Designing a minibinder for an AsnC/Lrp ligand binding domain

The surface this binder covers is an exposed strand and a neighbouring helix on the ligand binding domain of an AsnC/Lrp transcription regulator from Gammaproteobacteria. The 78-residue minibinder pairs its own strand with the target's and lays its second helix alongside.

Target sequence: MALLDGTKLNCGVTVFVSIRTNQHTAAWLKKFASVVTDFPEVVEFYRMSGETDYLLRVVVPDIAAYDNFYQRLIEAVDLSDVSSSFAMEQIKYTTSLPLNYA

Starting binder: SESLREQFERRMAEVDRLAREGRIRTPFQFAEAALKILFDLAEEAGRPITLLFTIRRSDTFDDVRRQFARLFERLLGQ

Every structure and verdict here comes from computation, and none from measurement. Each mutant is made from the baseline, the best design so far, and compared with it. Residues belong to the binder unless marked as the target's.

Problem: Loop residue Thr26 hydrogen-bonds to target Asp67, which Gln29 grazes. Are tyrosine in place of Thr26 and glutamate in place of Gln29 a good idea or a bad one?

Solution: A bad one; predicted binding drops, and the baseline stays. No reliable pose emerges. Losing the hydrogen bond and adding an acid near an aspartate could both hurt.

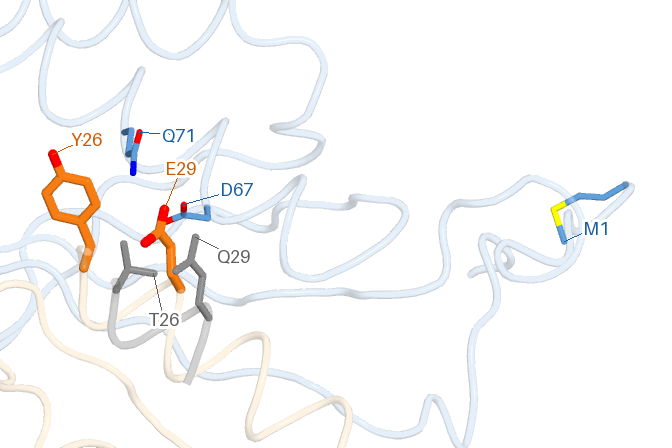
Tyrosine at 26 and glutamate at 29 near target Asp67 and Gln71, with old side chains gray, new ones orange and target residues blue. Throughout, dashed lines are the polar contacts of just the one model drawn; a bond that most other predictions lack is treated as absent in the text.

Problem: Gln29 grazes target Asp67, strand residue Phe53 rests against target Phe86 and Met88, and Arg56 brushes target Val82 and Ser83. What would you anticipate from histidine in place of Gln29, leucine in place of Phe53 and isoleucine in place of Arg56?

Solution: A predicted decline, so none is kept. The mutant cannot be placed with confidence, and no single replacement can be blamed.

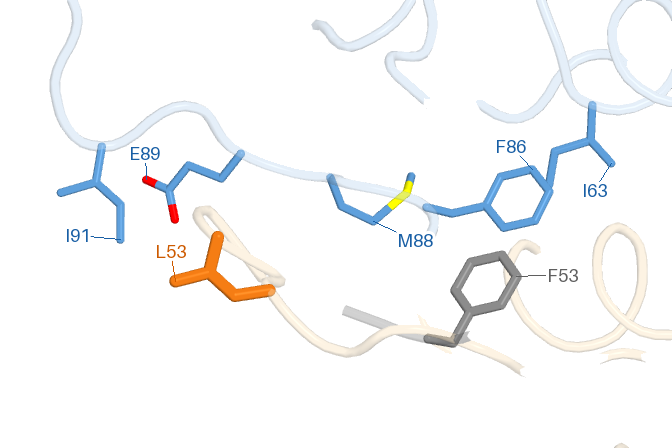
Leucine in place of Phe53, overlaid on the earlier pose, near target Ile63, Phe86 and Met88.

Problem: Strand residue Leu52 lies against target Ser85 and Phe86. Does histidine in place of Leu52 make a tighter or a looser binder?

Solution: Tighter, as predicted, and this becomes the baseline. Histidine only skims those residues, but Leu51 gains a backbone hydrogen bond with target Met88, suggesting better strand pairing.

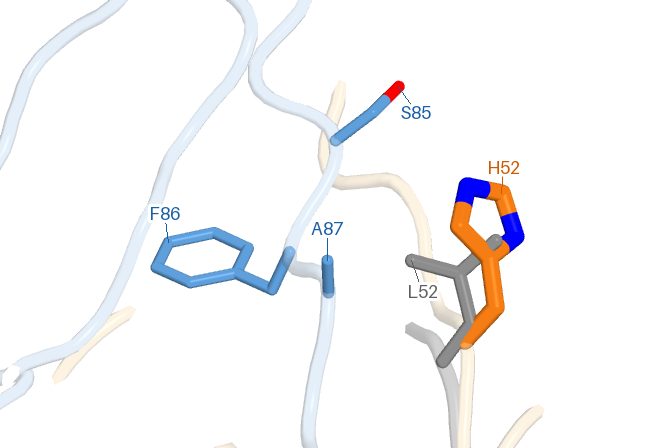
Histidine in place of Leu52 beside target Ser85, Phe86 and Ala87.

Problem: Arg56, ending the strand, only brushes target Val82 and Ser83. Is glutamine in place of Arg56 a good idea or a bad one?

Solution: A bad one; predicted binding falls sharply, and arginine stays. There is no dependable pose, and such light contacts do not explain the loss.

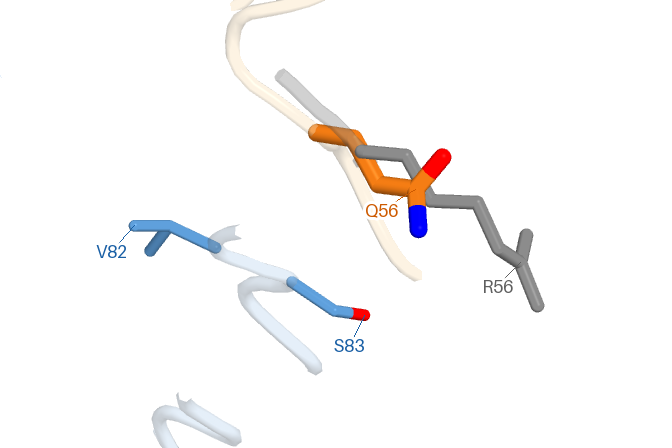
Glutamine in place of Arg56, overlaid on the earlier pose, near target Val82 and Ser83.

Problem: Phe53 pairs its backbone with target Phe86 and nestles against that residue and target Met88. What would you anticipate from valine in place of Phe53?

Solution: A steep predicted decline, leaving the baseline unchanged. The pose is uncertain. Valine suits strands but is probably too short to cover this hydrophobic patch.

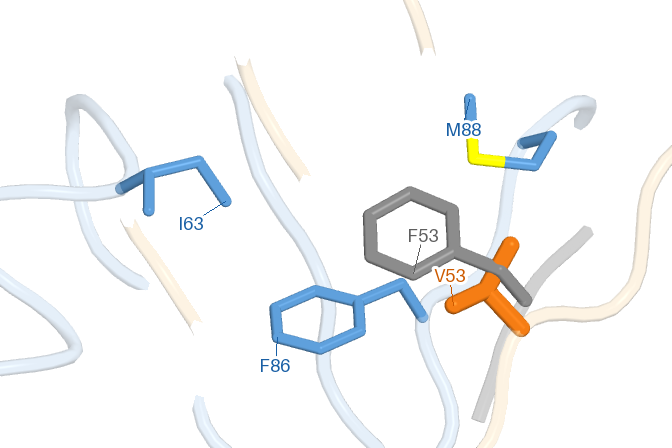
Valine in place of Phe53 near target Ile63, Phe86 and Met88.

Problem: With glutamate in place of Phe53, the ring that meets target Phe86 and Met88, is binding tighter or looser?

Solution: Far looser in the prediction, so the mutant is dropped. No convincing pose forms, plausibly because burying a charge among nonpolar side chains is costly.

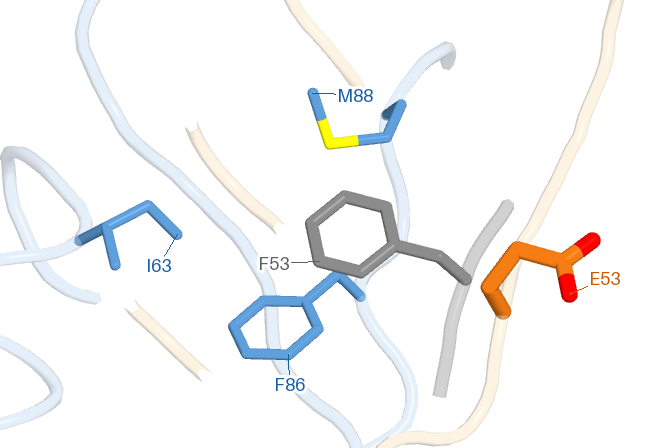
Glutamate in place of Phe53 near target Ile63, Phe86 and Met88.

Problem: How about leucine in place of Phe53 on its own, at the same contact with target Phe86 and Met88: good idea or bad?

Solution: Bad; computed binding drops a long way, and the baseline stands. The binder finds no settled position, so hydrophobicity alone seems insufficient. Branched leucine may lack the ring's reach or shape.

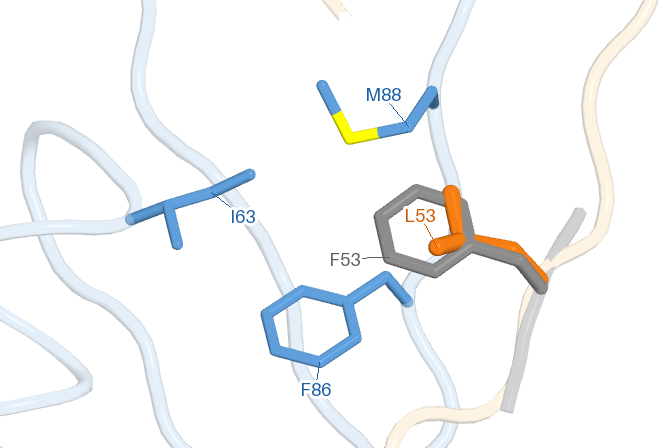
Leucine in place of Phe53, overlaid on the earlier pose, beside target Ile63, Phe86 and Met88.

Problem: What would you expect from threonine in place of Phe53, again facing target Phe86 and Met88?

Solution: A large predicted decline, and phenylalanine stays. No pose is trustworthy. A small, partly polar side chain probably leaves the patch poorly covered.

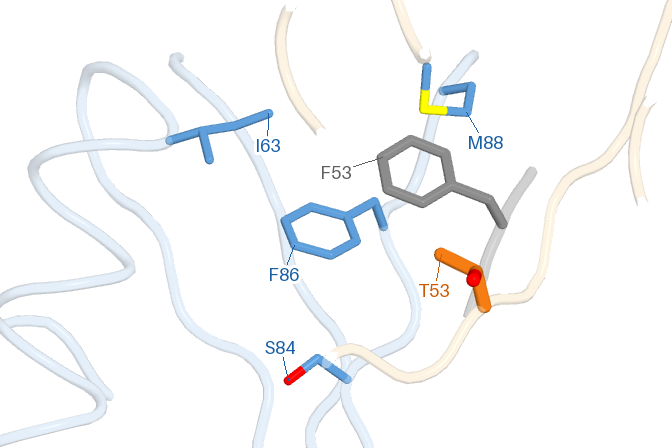
Threonine in place of Phe53 near target Ile63, Ser84, Phe86 and Met88.

Problem: Glu32, on the second helix, leans on target Ile63 close to the like-charged target Asp62. Does lysine in place of Glu32 tighten or loosen binding?

Solution: It loosens predicted binding greatly and is discarded. The pose becomes unreliable. Lysine ought to complement the aspartate, so the contacts do not explain this result.

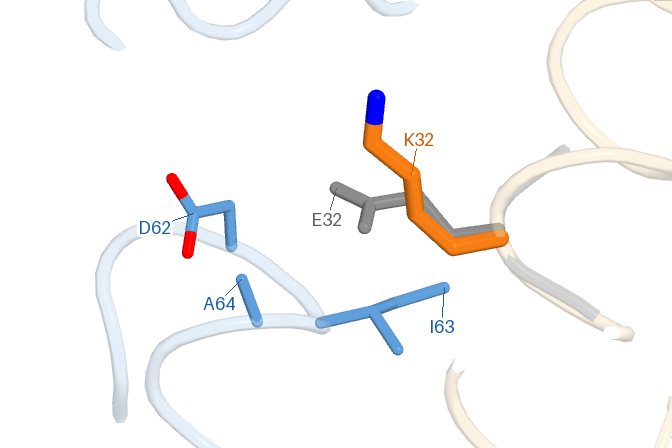
Lysine in place of Glu32, overlaid on the earlier pose, near target Asp62, Ile63 and Ala64.

Problem: In the loops, Gly46 has no lasting target contact, while Arg57 hydrogen-bonds to the backbones of target Leu79 and Val82. Aspartate in place of Gly46 with methionine in place of Arg57: good idea or bad?

Solution: Good; predicted affinity rises, and both enter the baseline. Met57 keeps the backbone bond to target Val82 and lies against it and target Asp81, while Asp46 finds no steady partner. Phe39 now reaches target Gln90, though Leu51 and Phe53 stop packing against target Met88. Methionine's packing may help, but neither replacement is tested alone.

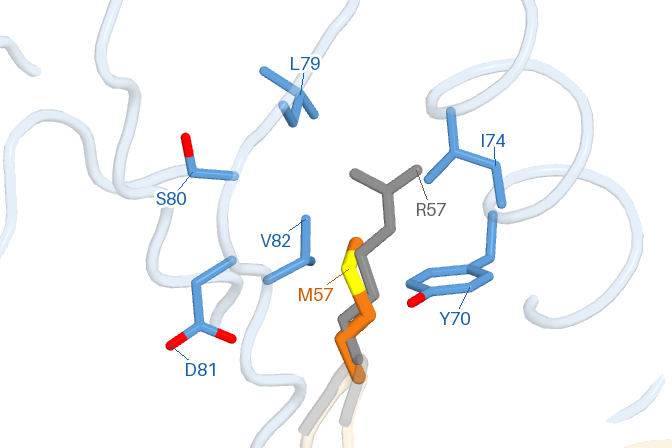
Methionine in place of Arg57 near target Leu79, Asp81 and Val82.

Problem: His52 now rests on target Ala87. Is the mutant with leucine in place of His52 tighter or looser than the baseline?

Solution: Looser by prediction, so histidine stays. Leucine touches target Phe86 and Phe53 regains target Met88, but target Gln90 loses its contact with Phe39 and a backbone bond with Ile49. Histidine may help seat that end of the strand.

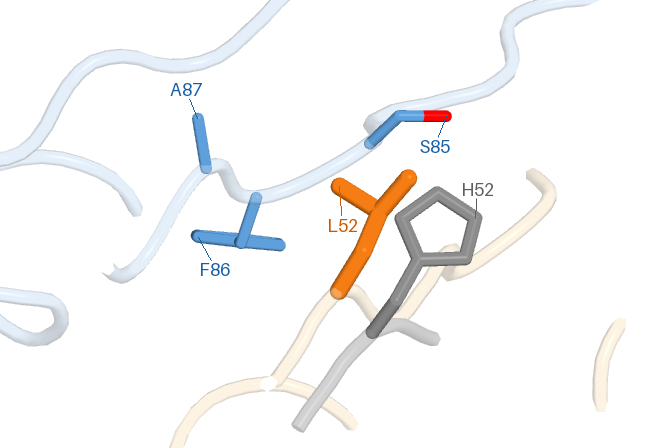
Leucine in place of His52 beside target Ser85, Phe86 and Ala87.

Problem: Helix residue Ala42 grazes target Gln90, and Phe53 pairs and packs with target Phe86. What would you anticipate from glutamate in place of Ala42 and methionine in place of Phe53?

Solution: A predicted decline; neither is kept. Met53 preserves both interactions, perhaps thanks to its length, but Glu42 has no stable contact. The backbone bonds from Ile49 and Leu51 to target Gln90 and Met88 disappear, a likely cost that either replacement could cause.

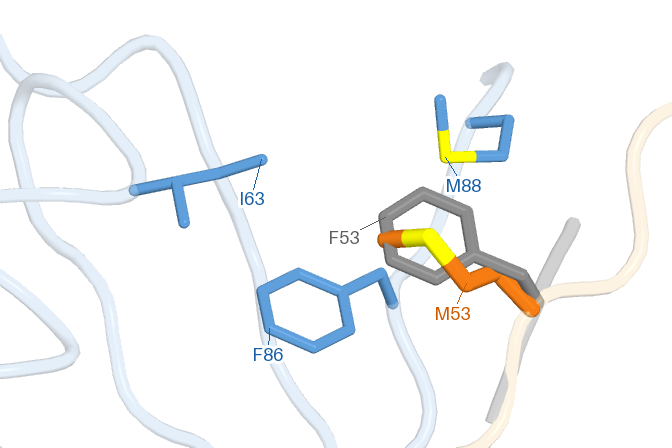
Methionine in place of Phe53 near target Ile63, Phe86 and Met88.

Problem: Thr26 hydrogen-bonds to target Asp67, Glu32 leans on target Ile63, and Asp46 has no steady partner. Are valine in place of Thr26, methionine in place of Glu32 and glutamate in place of Asp46 a good idea or a bad one?

Solution: A bad one; modelled binding drops, and the baseline holds. Met32 meets target Ile63, Asp67 and Phe86, while Val26 and Glu46 make no lasting contact. The binder shifts, parting Phe28 from target Phe86 and Leu35 from target Met88. The new packing apparently fails to repay these losses and the missing hydrogen bond.

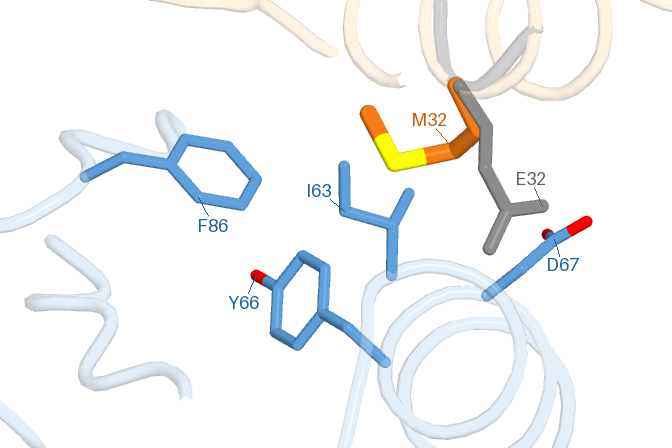
Methionine in place of Glu32 near target Ile63, Asp67 and Phe86, with the old binder overlaid on the new pose.

Problem: Strand residue Ile55 pairs its backbone with target Ser84 and presses on target Phe86. What would you expect from phenylalanine in place of Ile55?

Solution: A severe predicted decline, so isoleucine remains. No credible pose results; the ring may be too bulky for this space.

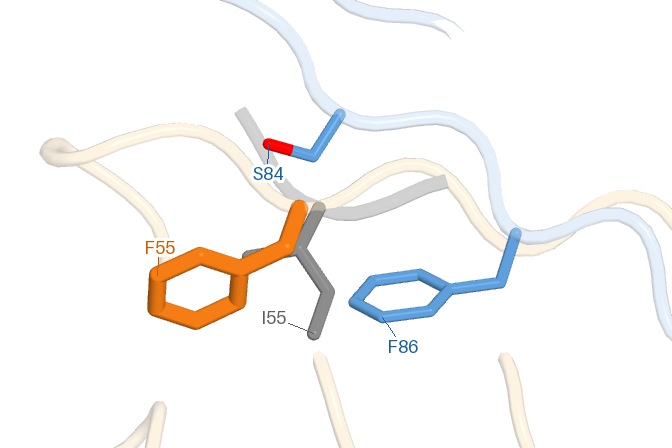
Phenylalanine in place of Ile55 near target Ser84 and Phe86.

Problem: On the second helix, Leu35 touches target Met88, while Glu43, like loop residue Pro48, has no steady contact. With threonine in place of Leu35, aspartate in place of Glu43 and serine in place of Pro48, is binding tighter or looser?

Solution: Much tighter in the prediction, and all three join the baseline. Thr35 still touches target Met88, Asp43 grazes target Gln90, and Ser48 hydrogen-bonds to the backbone of target Lys92. Phe39 adds contact with target Glu89 and a backbone hydrogen bond to target Gln90, and Phe53 regains target Met88. The longer interface probably explains the gain, which belongs to the set.

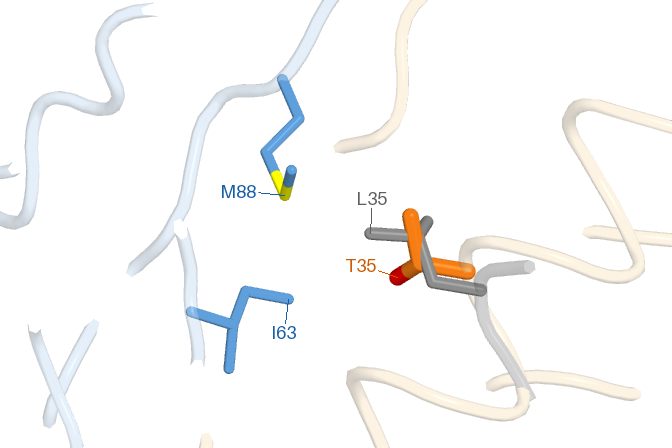
Threonine in place of Leu35 near target Ile63 and Met88.

Problem: Phe39 spans target Met88 to Gln90, Asp43 grazes target Gln90, and Leu51 pairs with target Met88. Tyrosine in place of Phe39, glutamate in place of Asp43 and alanine in place of Leu51: good idea or bad?

Solution: Bad; predicted binding plunges, and the set is dropped. Tyr39 and Ala51 only skim the target, and Glu43 has no lasting contact. Target Lys92 loses its bond with Ser48 and a salt bridge with Asp46. This end of the interface seems to lift away, perhaps through the added hydroxyl or the smaller strand residue.

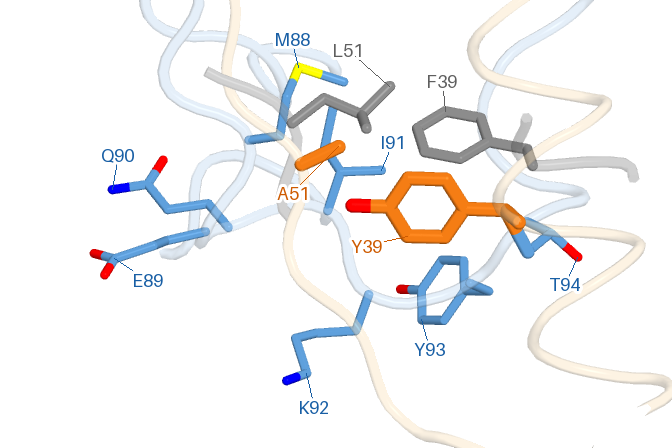
Tyrosine in place of Phe39 and alanine in place of Leu51 along target Met88 to Thr94.

Problem: His52 rests on target Ala87, while Leu18 and Arg66, on the first and third helices, have no steady target contact. What would you anticipate from alanine in place of both Leu18 and Arg66, with leucine in place of His52?

Solution: A large predicted decline, and the baseline stays. Leu52 keeps the contact and Thr50 gains a hydrogen bond to target Glu89, but Thr35 and Phe39 leave target Met88. The alanines may weaken the binder's own fold, though their effect is not isolated.

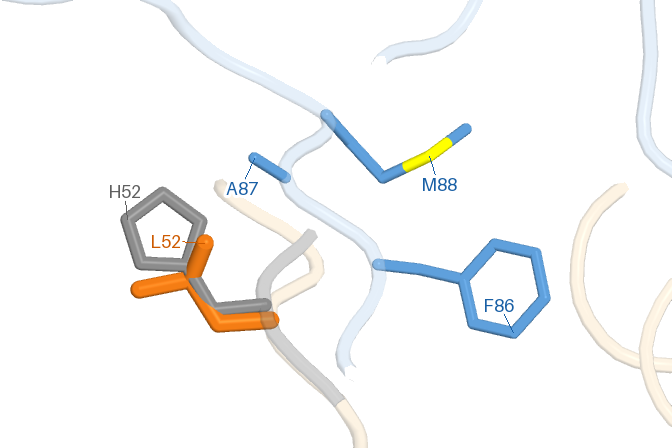
Leucine in place of His52 near target Phe86, Ala87 and Met88.

Problem: With only leucine in place of His52, which lies on target Ala87, is binding tighter or looser?

Solution: Looser, as computed, so histidine is retained. Leucine holds the same contact, but Ser48 loses its bond to target Lys92. Histidine again seems to support contacts farther along the strand.

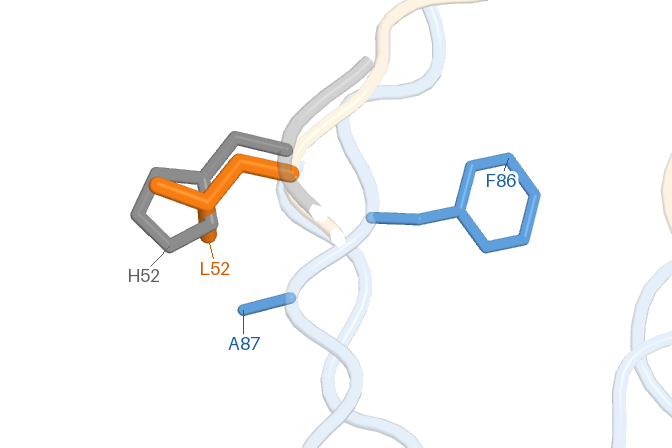
Leucine in place of His52 beside target Phe86 and Ala87.

The best design carries Thr35, Asp43, Asp46, Ser48, His52 and Met57. It has a confidently modelled interface and is predicted to bind far better than the start.

Final sequence: SESLREQFERRMAEVDRLAREGRIRTPFQFAEAATKILFDLADEADRSITLHFTIRMSDTFDDVRRQFARLFERLLGQ

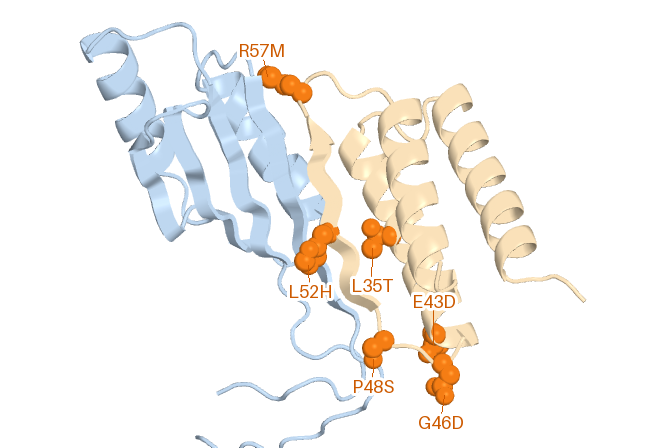
The final complex, with the target pale blue, the binder pale orange and side chains that differ from the start as orange spheres.

The predictions favor extended backbone pairing, with Ile49, Leu51, Phe53, Ile55 and Met57 bonded to target Gln90, Met88, Phe86, Ser84 and Val82. They favor hydrophobic cover for target Phe86 and Met88, supplied by phenylalanines at 28, 39 and 53 and isoleucine at 55, and they prefer histidine to leucine at 52. Small polar residues complete the modelled interface: Thr26 meets target Asp67, Thr54 meets target Ser85, and Asp46 and Ser48 meet target Lys92.

The predictions disfavor shorter or charged side chains at 53, a bulky ring at 55, lysine at 32 and glutamine at 56, along with combinations that loosen the hold on target Met88 to Lys92.